Tuning a nanobody against an RNA-binding protein

One glutamate stood out on the target, an RNA-binding protein from the FCB group: a negative charge beside the greasy leucines and valines of a mostly helical site. Here, a script mutated a nanobody against that site, each step building on the best design so far, the parent. All structures and binding effects came from computer modelling, and none was measured.

Target sequence: MRNSERKPEPEQINKILSKIVSSKALKKGIINVRIEDLWKKVMGENVGKYTQKVEYKNSTLYVYLSSSVLRSELSYGTDKIISLLNSEIGENTISKIIFT

Starting nanobody, numbered sequentially along the chain: QVQLQESGGGLVQPGGSLRLSCTASESISSFLFVGWYRQISGKERELVARIMIGSGITDYSDSVKGRFTITRDNTKNTVYLQMNSLKRGDTAVYYCNARGIISRRAVNIWGQGTQVTVSS

Predicted starting complex, target first:
């Protein structure tokens, strides 16, 4: 039993807040820096071969494809693609995909 | 020239199961989608199930959801359709289909078809 030897509550709170901020910042940094790698990991090499650029902004993923055939084929499954991407991120970050 | 070979069709009683196989003459990793369509006598071909080879994303027609499962085995260049709880209405010719992009051209390849008959 000790009460007088207990540690400062502010130190514990600061550690928790620092961990939360670091975790959220890491996830955002991964998306902004590695969004194209995530796309290629999820969608596979054949899709990645025709992917020129991937950008994320305002809950929307912009995917630039060099093949109109691929753009047409992927448009059928955007909801399932969104679900798979969000599962890899670990949260519902992407709400929409635009193929250009 | 890529070819698709289906197998596993046959006669089965209602409630029974069959497993269709579709083997490609080249690696299936070069395709975007592989799947099955079926043609019920007197009707147009309709999608049954397909799998996106790279991601593993699957799509099923409403009529087969919960009863059919599509899977892939890239090491065998094969896609499988497990058909459970078969109904007389599932009687059809089942066709394997592979779609992709080769040298910037769309490719759309069909197998010869395999008959599935559900009857007592």
């Amino acid at each position: 039993m000790r009460n007088s030897e207990r540690k400062p509550e502010p130190e514990q709170i600061n550690k928790i807040l620092s961990k939360i901020v670091s975790s959220k910042a890491l996830k955002k940094g991964i998306i902004n820096v590695r969004i194209e790698d995530l796309w290629k990991k999820v969608m596979g090499e054949n899709v990645g071969k025709y992917t020129q650029k991937v950008e994320y902004k305002n809950s929307t993923l912009y995917v630039y494809l060099s093949s109109s055939v691929l753009r047409s084929e992927l448009s059928y499954g955007t909801d399932k693609i969104i679900s798979l991407l969000n599962s890899e991120i670990g949260e519902n970050t992407i709400s929409k995909i635009i193929f250009t | 020239q890529v070819q698709l070979q289906e197998s596993g069709g046959g006669l089965v009683q209602p409630g029974g199961s069959l497993r269709l196989s579709c083997t490609a003459s080249e690696s299936i990793s070069s395709f975007l989608f592989v799947g099955w369509y079926r043609q019920i006598s007197g009707k147009e071909r309709e999608l049954v199930a397909r799998i996106m080879i790279g991601s593993g994303i699957t799509d099923y027609s409403d009529s087969v959801k919960g009863r059919f499962t599509i899977t892939r085995d890239n090491t065998k260049n094969t896609v499988y359709l497990q058909m459970n709880s078969l109904k007389r209405g599932d009687t059809a010719v089942y066709y394997c289909n592979a779609r992709g992009i080769i040298s910037r051209r769309a490719v759309n390849i069909w197998g010869q078809g395999t008959q599935v008959t559900v009857s007592s």

The glutamate was the target's Glu73, and it began in a salt bridge with the binder's Arg99. In CDR1, binder Leu32 lay against target Asn46 and Leu70. In CDR2, Met52 and Ile57 covered a stretch including target Met43, Leu74 and Ile81. In CDR3, Ile101 rested on target Tyr50, Val69 and Leu70.

As far as predicted binding went, the first step, p.Ser55Gly + p.Ala106Ser, was detrimental. Ser55 in CDR2 had grazed the target's Val42, Met43 and Leu84, while Ala106 in CDR3 had rested on its Val69. The variant could not be placed reliably. Glycine may have loosened the loop, or a hydroxyl may have suited the greasy valine poorly. The starting design remained the parent.

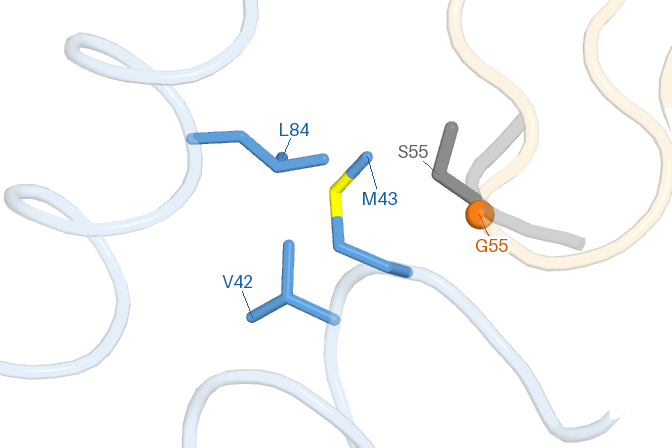
p.Ser55Gly near target Val42, Met43 and Leu84, with the old side chain in gray, the new in orange and target residues in blue. Dashes in these pictures mark polar contacts in a single prediction; the text follows the consensus of the predictions, so the two can differ.

I'd call p.Ser29Asp + p.Phe33Trp + p.Ala106Met a predicted winner for binding. Met106 kept the contact with target Val69 and also reached Glu73, plausibly thanks to its long, flexible side chain. CDR1 looked less promising: Trp33 only brushed Glu73, where phenylalanine had packed, and Asp29 traded a faint touch on target Asn46 for a position near the like-charged Glu45. Elsewhere, backbone hydrogen bonds appeared from binder Ser55 to target Val42 and from binder Ile101 to target Asn46. The three mutations shared the credit and entered the parent together.

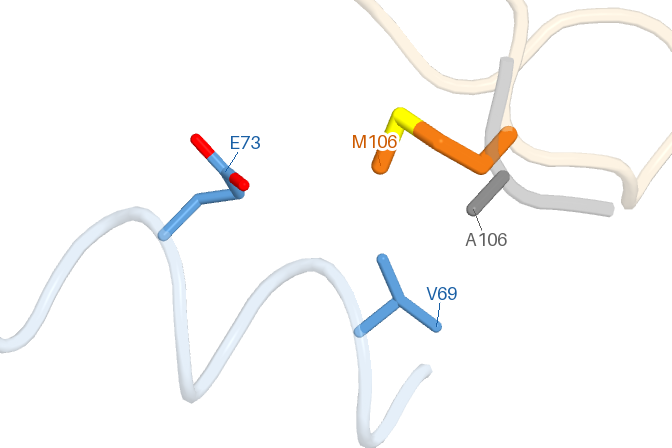
p.Ala106Met beside target Val69 and Glu73.

With p.Leu32Tyr + p.Arg99Asn, the target was expected to be held far more weakly. Leu32 had nestled against the target's Asn46, Leu70 and Glu73, and Arg99 had paired with that glutamate. No dependable pose emerged. Tyrosine may have been too bulky for the leucine's place, and asparagine could not form a salt bridge, but the two effects were inseparable. The parent stayed.

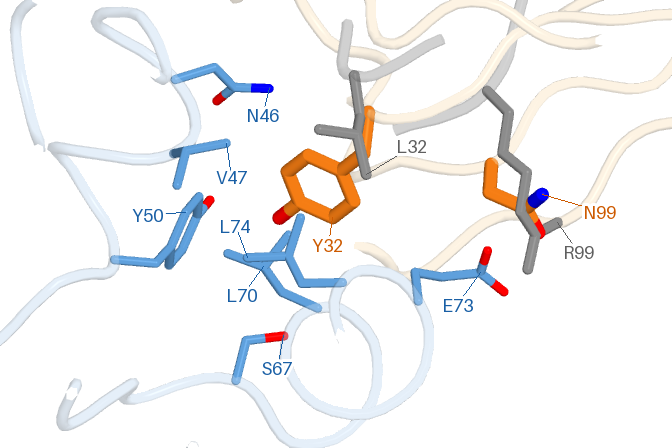
p.Leu32Tyr + p.Arg99Asn around target Asn46, Leu70 and Glu73.

For modelled binding, p.Leu32Trp + p.Ile101Val was strongly detrimental. Both original side chains had touched target Leu70, with Ile101 also covering Tyr50 and Val69. The model found no convincing arrangement for the variant, which was dropped. Valine removed only one carbon, whereas tryptophan added a large double ring, so I suspected crowding at binder position 32.

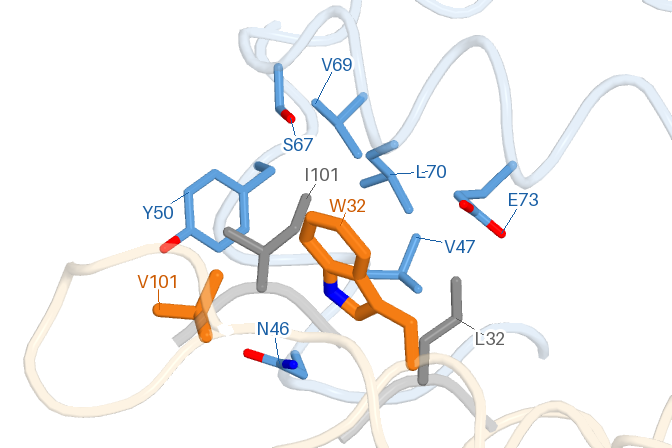
p.Leu32Trp + p.Ile101Val among target Asn46, Tyr50, Val69 and Leu70.

I'd count p.Phe31Leu + p.Ile101Phe a loser for computed binding. Binder residue 31 skimmed target Asn46 before and after. Phe101 still lay on the target's Tyr50 and Leu70 and picked up Ser67, but it gave up Val69 and the backbone hydrogen bond to Asn46. A rigid ring probably sat differently from the compact isoleucine. The parent was unchanged.

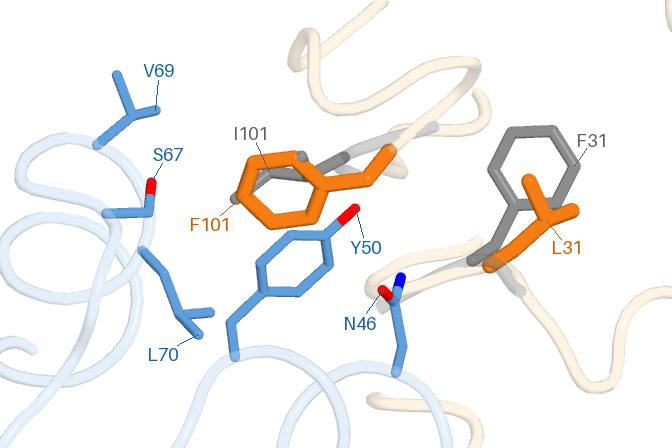
p.Ile101Phe + p.Phe31Leu near target Asn46, Tyr50, Ser67 and Leu70.

Had p.Leu32Gln + p.Ile101Arg been adopted, the predicted hold on the target would have been far weaker. The two hydrocarbon side chains flanking target Leu70 became an amide and a positive charge, and the complex could no longer be modelled with confidence. Such groups give up favorable contact with water when pressed against a greasy surface, a likely cost here. The parent stood.

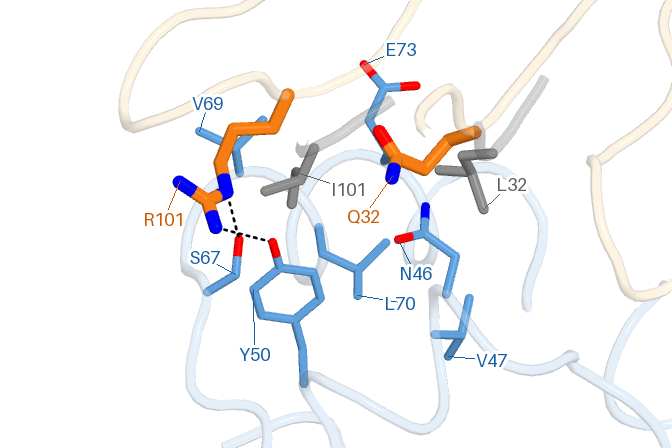
p.Ile101Arg + p.Leu32Gln around target Asn46, Tyr50 and Leu70.

As far as computed binding went, p.Asp29Phe + p.Met106Ala was detrimental. Phe29 removed the binder's negative charge near target Glu45 but made only a glancing contact with Asn46. Ala106 kept target Val69 and fell short of Glu73. That fitted the idea that methionine's reach was useful, though the change at 29 could also have contributed. Both mutations were discarded.

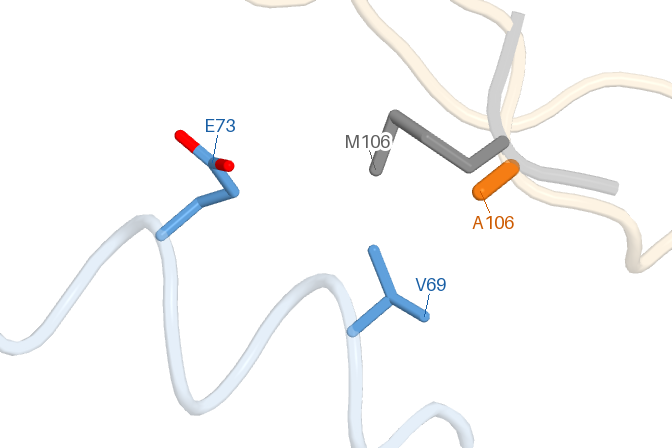
p.Met106Ala beside target Val69 and Glu73.

I'd call p.Phe31Tyr + p.Asp59Asn a winner in the binding prediction. Tyr31 in CDR1 grazed target Asn46 just as phenylalanine had. Asp59 in CDR2 had formed a salt bridge with target Lys80 in the starting design, but by now it hardly reached the lysine, and Asn59 was no different. The contacts did not explain the gain. This pair joined the parent.

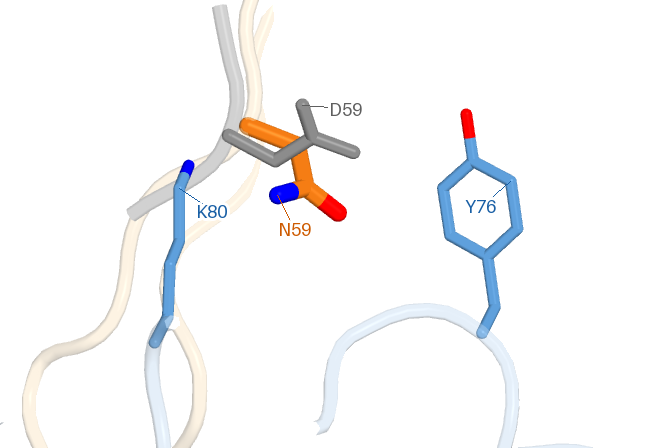
p.Asp59Asn near target Tyr76 and Lys80.

With p.Arg50Tyr + p.Arg99Leu + p.Ile101Leu, the modelled grip on the target was far weaker. The binder's Arg50, in CDR2, and Arg99 had both formed salt bridges with target Glu73. Replacing them removed the glutamate's positive partners, while leucine changed the branching of the side chain facing target Tyr50, Val69 and Leu70. Either could have mattered, and there was no trustworthy pose to inspect. The parent was kept.

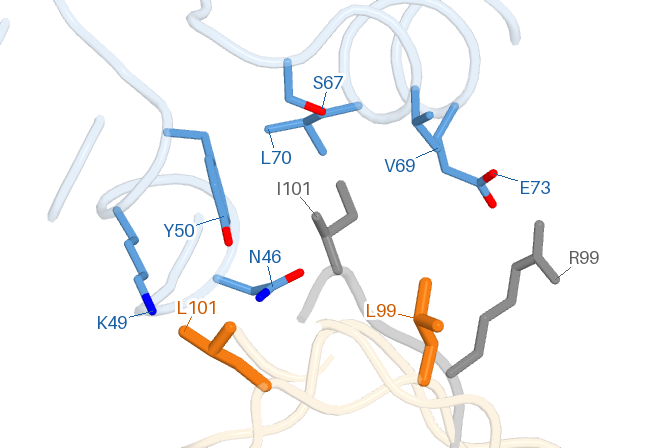
p.Ile101Leu + p.Arg99Leu, laid onto the parent's pose, near target Tyr50, Leu70 and Glu73.

For predicted binding, p.Ile101Val + p.Ile102Leu was beneficial. Val101 preserved isoleucine's packing on the target's Tyr50, Val69 and Leu70, along with the backbone hydrogen bond to Asn46. Leu102, like its predecessor, only brushed Tyr50. The novelty lay next door, where binder Ser103 gained backbone hydrogen bonds to target Tyr50 and Ser67, perhaps because the loop settled more snugly. Both mutations were carried forward. Valine's acceptance here also pointed to Trp32 as the trouble in the fourth step.

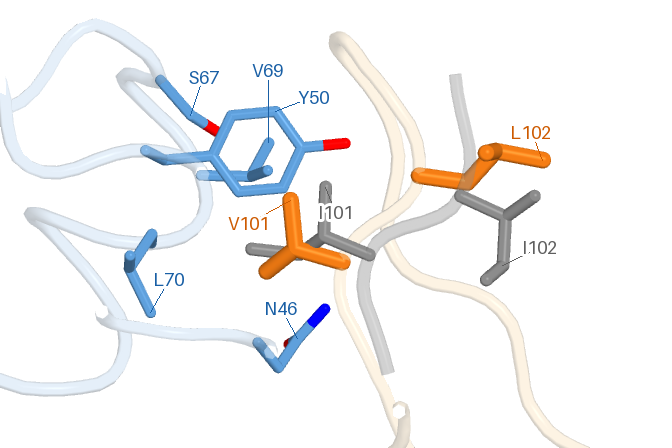
p.Ile101Val + p.Ile102Leu against target Tyr50, Ser67, Val69 and Leu70.

I'd rate p.Asp29Ser + p.Arg99Asp a heavy loser for predicted binding. Serine restored the original residue near target Glu45, while aspartate put a negative charge where arginine had paired with target Glu73. The variant had no reliable placement. Repulsion between the acids at binder 99 and target 73 seemed the likeliest cause, and the parent remained.

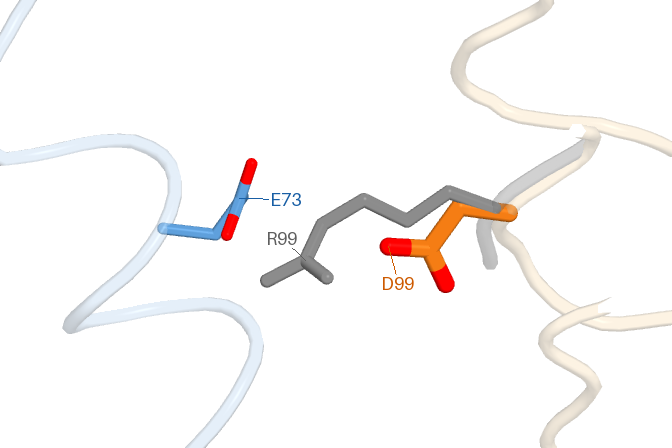
p.Arg99Asp, laid onto the parent's pose, beside target Glu73.

With p.Arg99Ser + p.Gly100Ala, the target was expected to be held more tightly. Ser99 gave up the salt bridge to target Glu73 and made no consistent contact, while Ala100 skimmed target Asn46 as glycine had. Binder Ser30 lost its backbone hydrogen bond to Asn46, but in CDR2, Met52 gained packing on target Leu74 and Ser55 on target Met43. Alanine may have stiffened CDR3, and binder Arg50 was still there to partner the glutamate. This became the parent, suggesting that losing Arg99's bridge did not by itself explain the earlier setbacks.

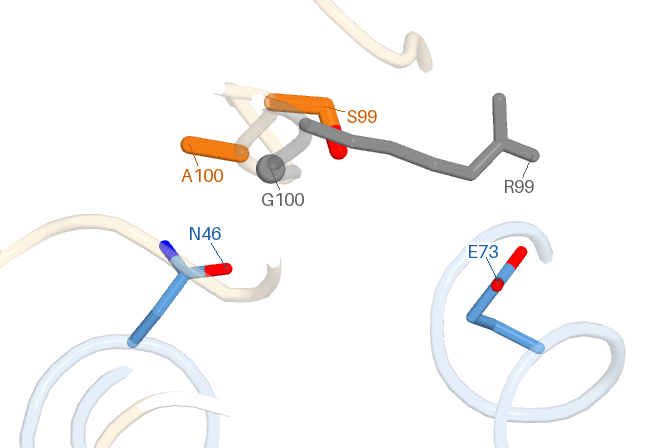
p.Arg99Ser + p.Gly100Ala near target Asn46 and Glu73.

As far as modelled binding went, p.Val101Leu + p.Arg105Tyr was strongly detrimental. Leu101 retained valine's contacts with the target's Asn46, Tyr50 and Leu70 and added Val69, which valine no longer packed against in this parent. However, Tyr105 lost arginine's light touch on Val69, and binder Ser103 lost its hydrogen bond to target Ser67. Leucine's shape may have nudged the loop, though these small shifts hardly accounted for so large a drop. The pair was rejected.

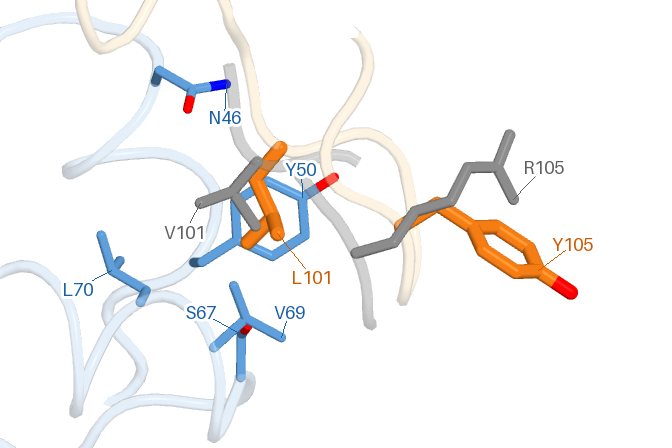
p.Val101Leu + p.Arg105Tyr near target Tyr50, Ser67, Val69 and Leu70.

I'd call p.Val101Arg + p.Arg105Gln a big loser for computed binding. Neither new residue held a stable contact, and binder Leu102 took over the target's Tyr50 and Leu70 from position 101. Farther off, binder Leu32 left target Asn46, Ser55 lost its bond to target Val42, and Asp29 moved away from target Glu45. The greasy patch apparently had no place for arginine's charge. The parent was retained.

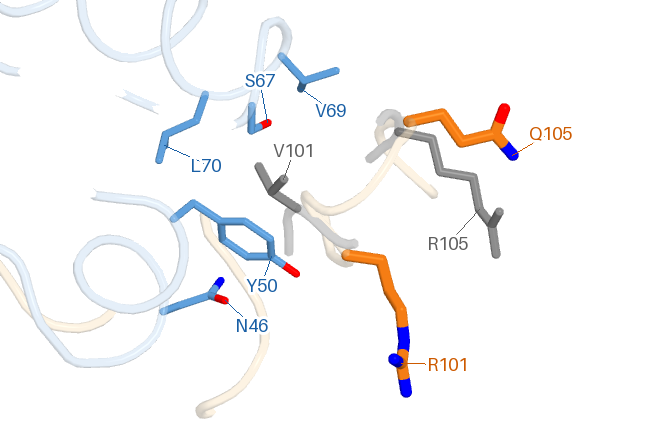
p.Val101Arg + p.Arg105Gln near target Tyr50, Val69 and Leu70.

Had p.Gly54Ser + p.Ile57Thr been adopted, the predicted hold would have been weaker. In CDR2, Gly54 had lightly touched the target's Val42, Met43 and Gly44, and Ser54 now pressed on Met43. The smaller, more polar Thr57 left target Lys80 and Ile81 for Gly77. Binder Trp33 gained target Tyr76, but the Ser55 bond to Val42 and the Leu32 contact with Asn46 disappeared, and Asp29 again drew away from Glu45. The binder seemed to have shifted on the site. Neither mutation was kept.

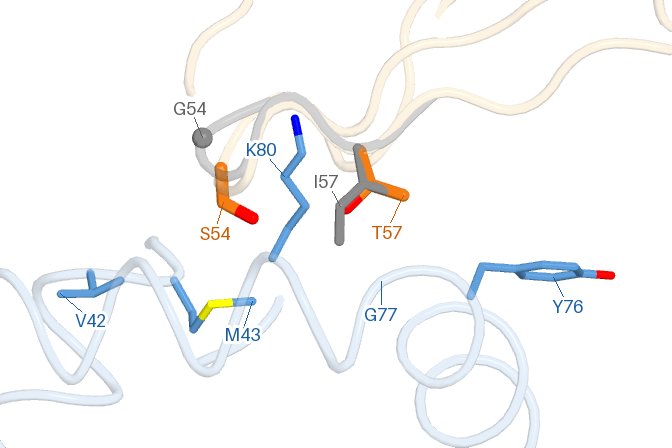
p.Ile57Thr + p.Gly54Ser, with the old binder laid onto the new pose, near target Met43, Gly77 and Lys80.

For predicted binding, p.Gly54Ile + p.Met106Asn was strongly detrimental. Isoleucine added bulk where glycine had lain beside target residues 42 to 44, and asparagine put a polar amide where methionine had covered target Val69. No credible pose resulted, so crowding and lost greasy contact both remained possible explanations. The parent stayed.

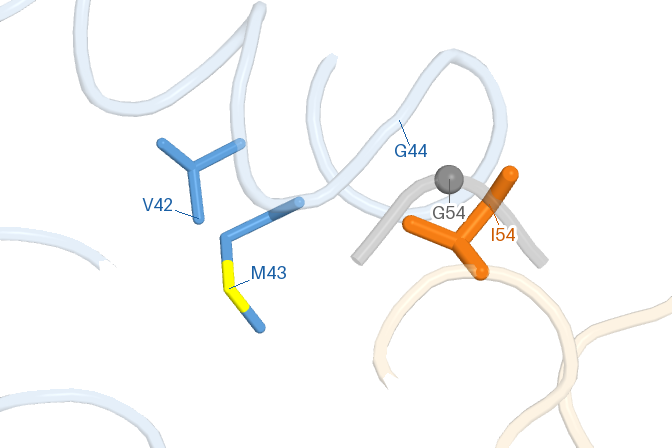
p.Gly54Ile beside target Val42, Met43 and Gly44.

The best design overall came from the twelfth step. It carried p.Ser29Asp + p.Phe31Tyr + p.Phe33Trp + p.Asp59Asn + p.Arg99Ser + p.Gly100Ala + p.Ile101Val + p.Ile102Leu + p.Ala106Met. Its predicted binding was far better than the start's, and its interface was modelled with confidence.

Final sequence: QVQLQESGGGLVQPGGSLRLSCTASESIDSYLWVGWYRQISGKERELVARIMIGSGITNYSDSVKGRFTITRDNTKNTVYLQMNSLKRGDTAVYYCNASAVLSRRMVNIWGQGTQVTVSS

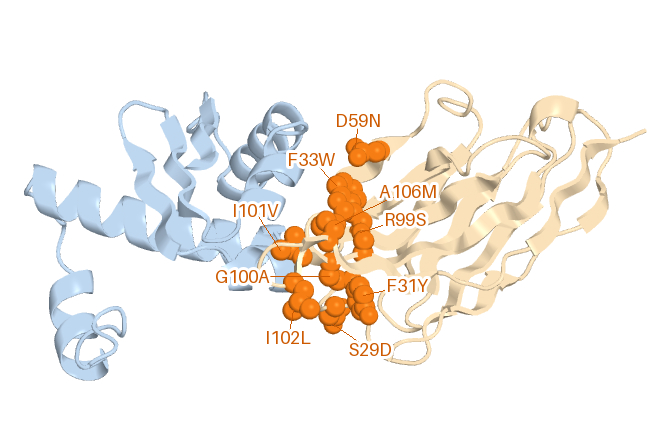
The final complex, with the target in pale blue, the binder in pale orange and side chains that differ from the start as orange spheres.

So what did this target want? With the caveat that mutations always came in groups, the predictions favored compact hydrocarbon side chains around its Tyr50 and Leu70: leucine at binder position 32, and valine or isoleucine at 101. They favored methionine at 106 over target Val69, and retained Met52 on target Leu74 and Ile57 on target Lys80 and Ile81. Target Glu73 ended with a salt bridge from binder Arg50 and a hydrogen bond from Trp33, while position 99 did well as serine alongside Ala100. Backbone hydrogen bonds from binder residues 55, 58, 101 and 103 completed the fit.

The predictions went against designs with aromatic or polar residues at binder position 32, arginine, phenylalanine or leucine at 101, an acid at 99, or short polar residues at 57 or 106. They also favored keeping glycine at 54, where the binder passed close to the target's Val42, Met43 and Gly44.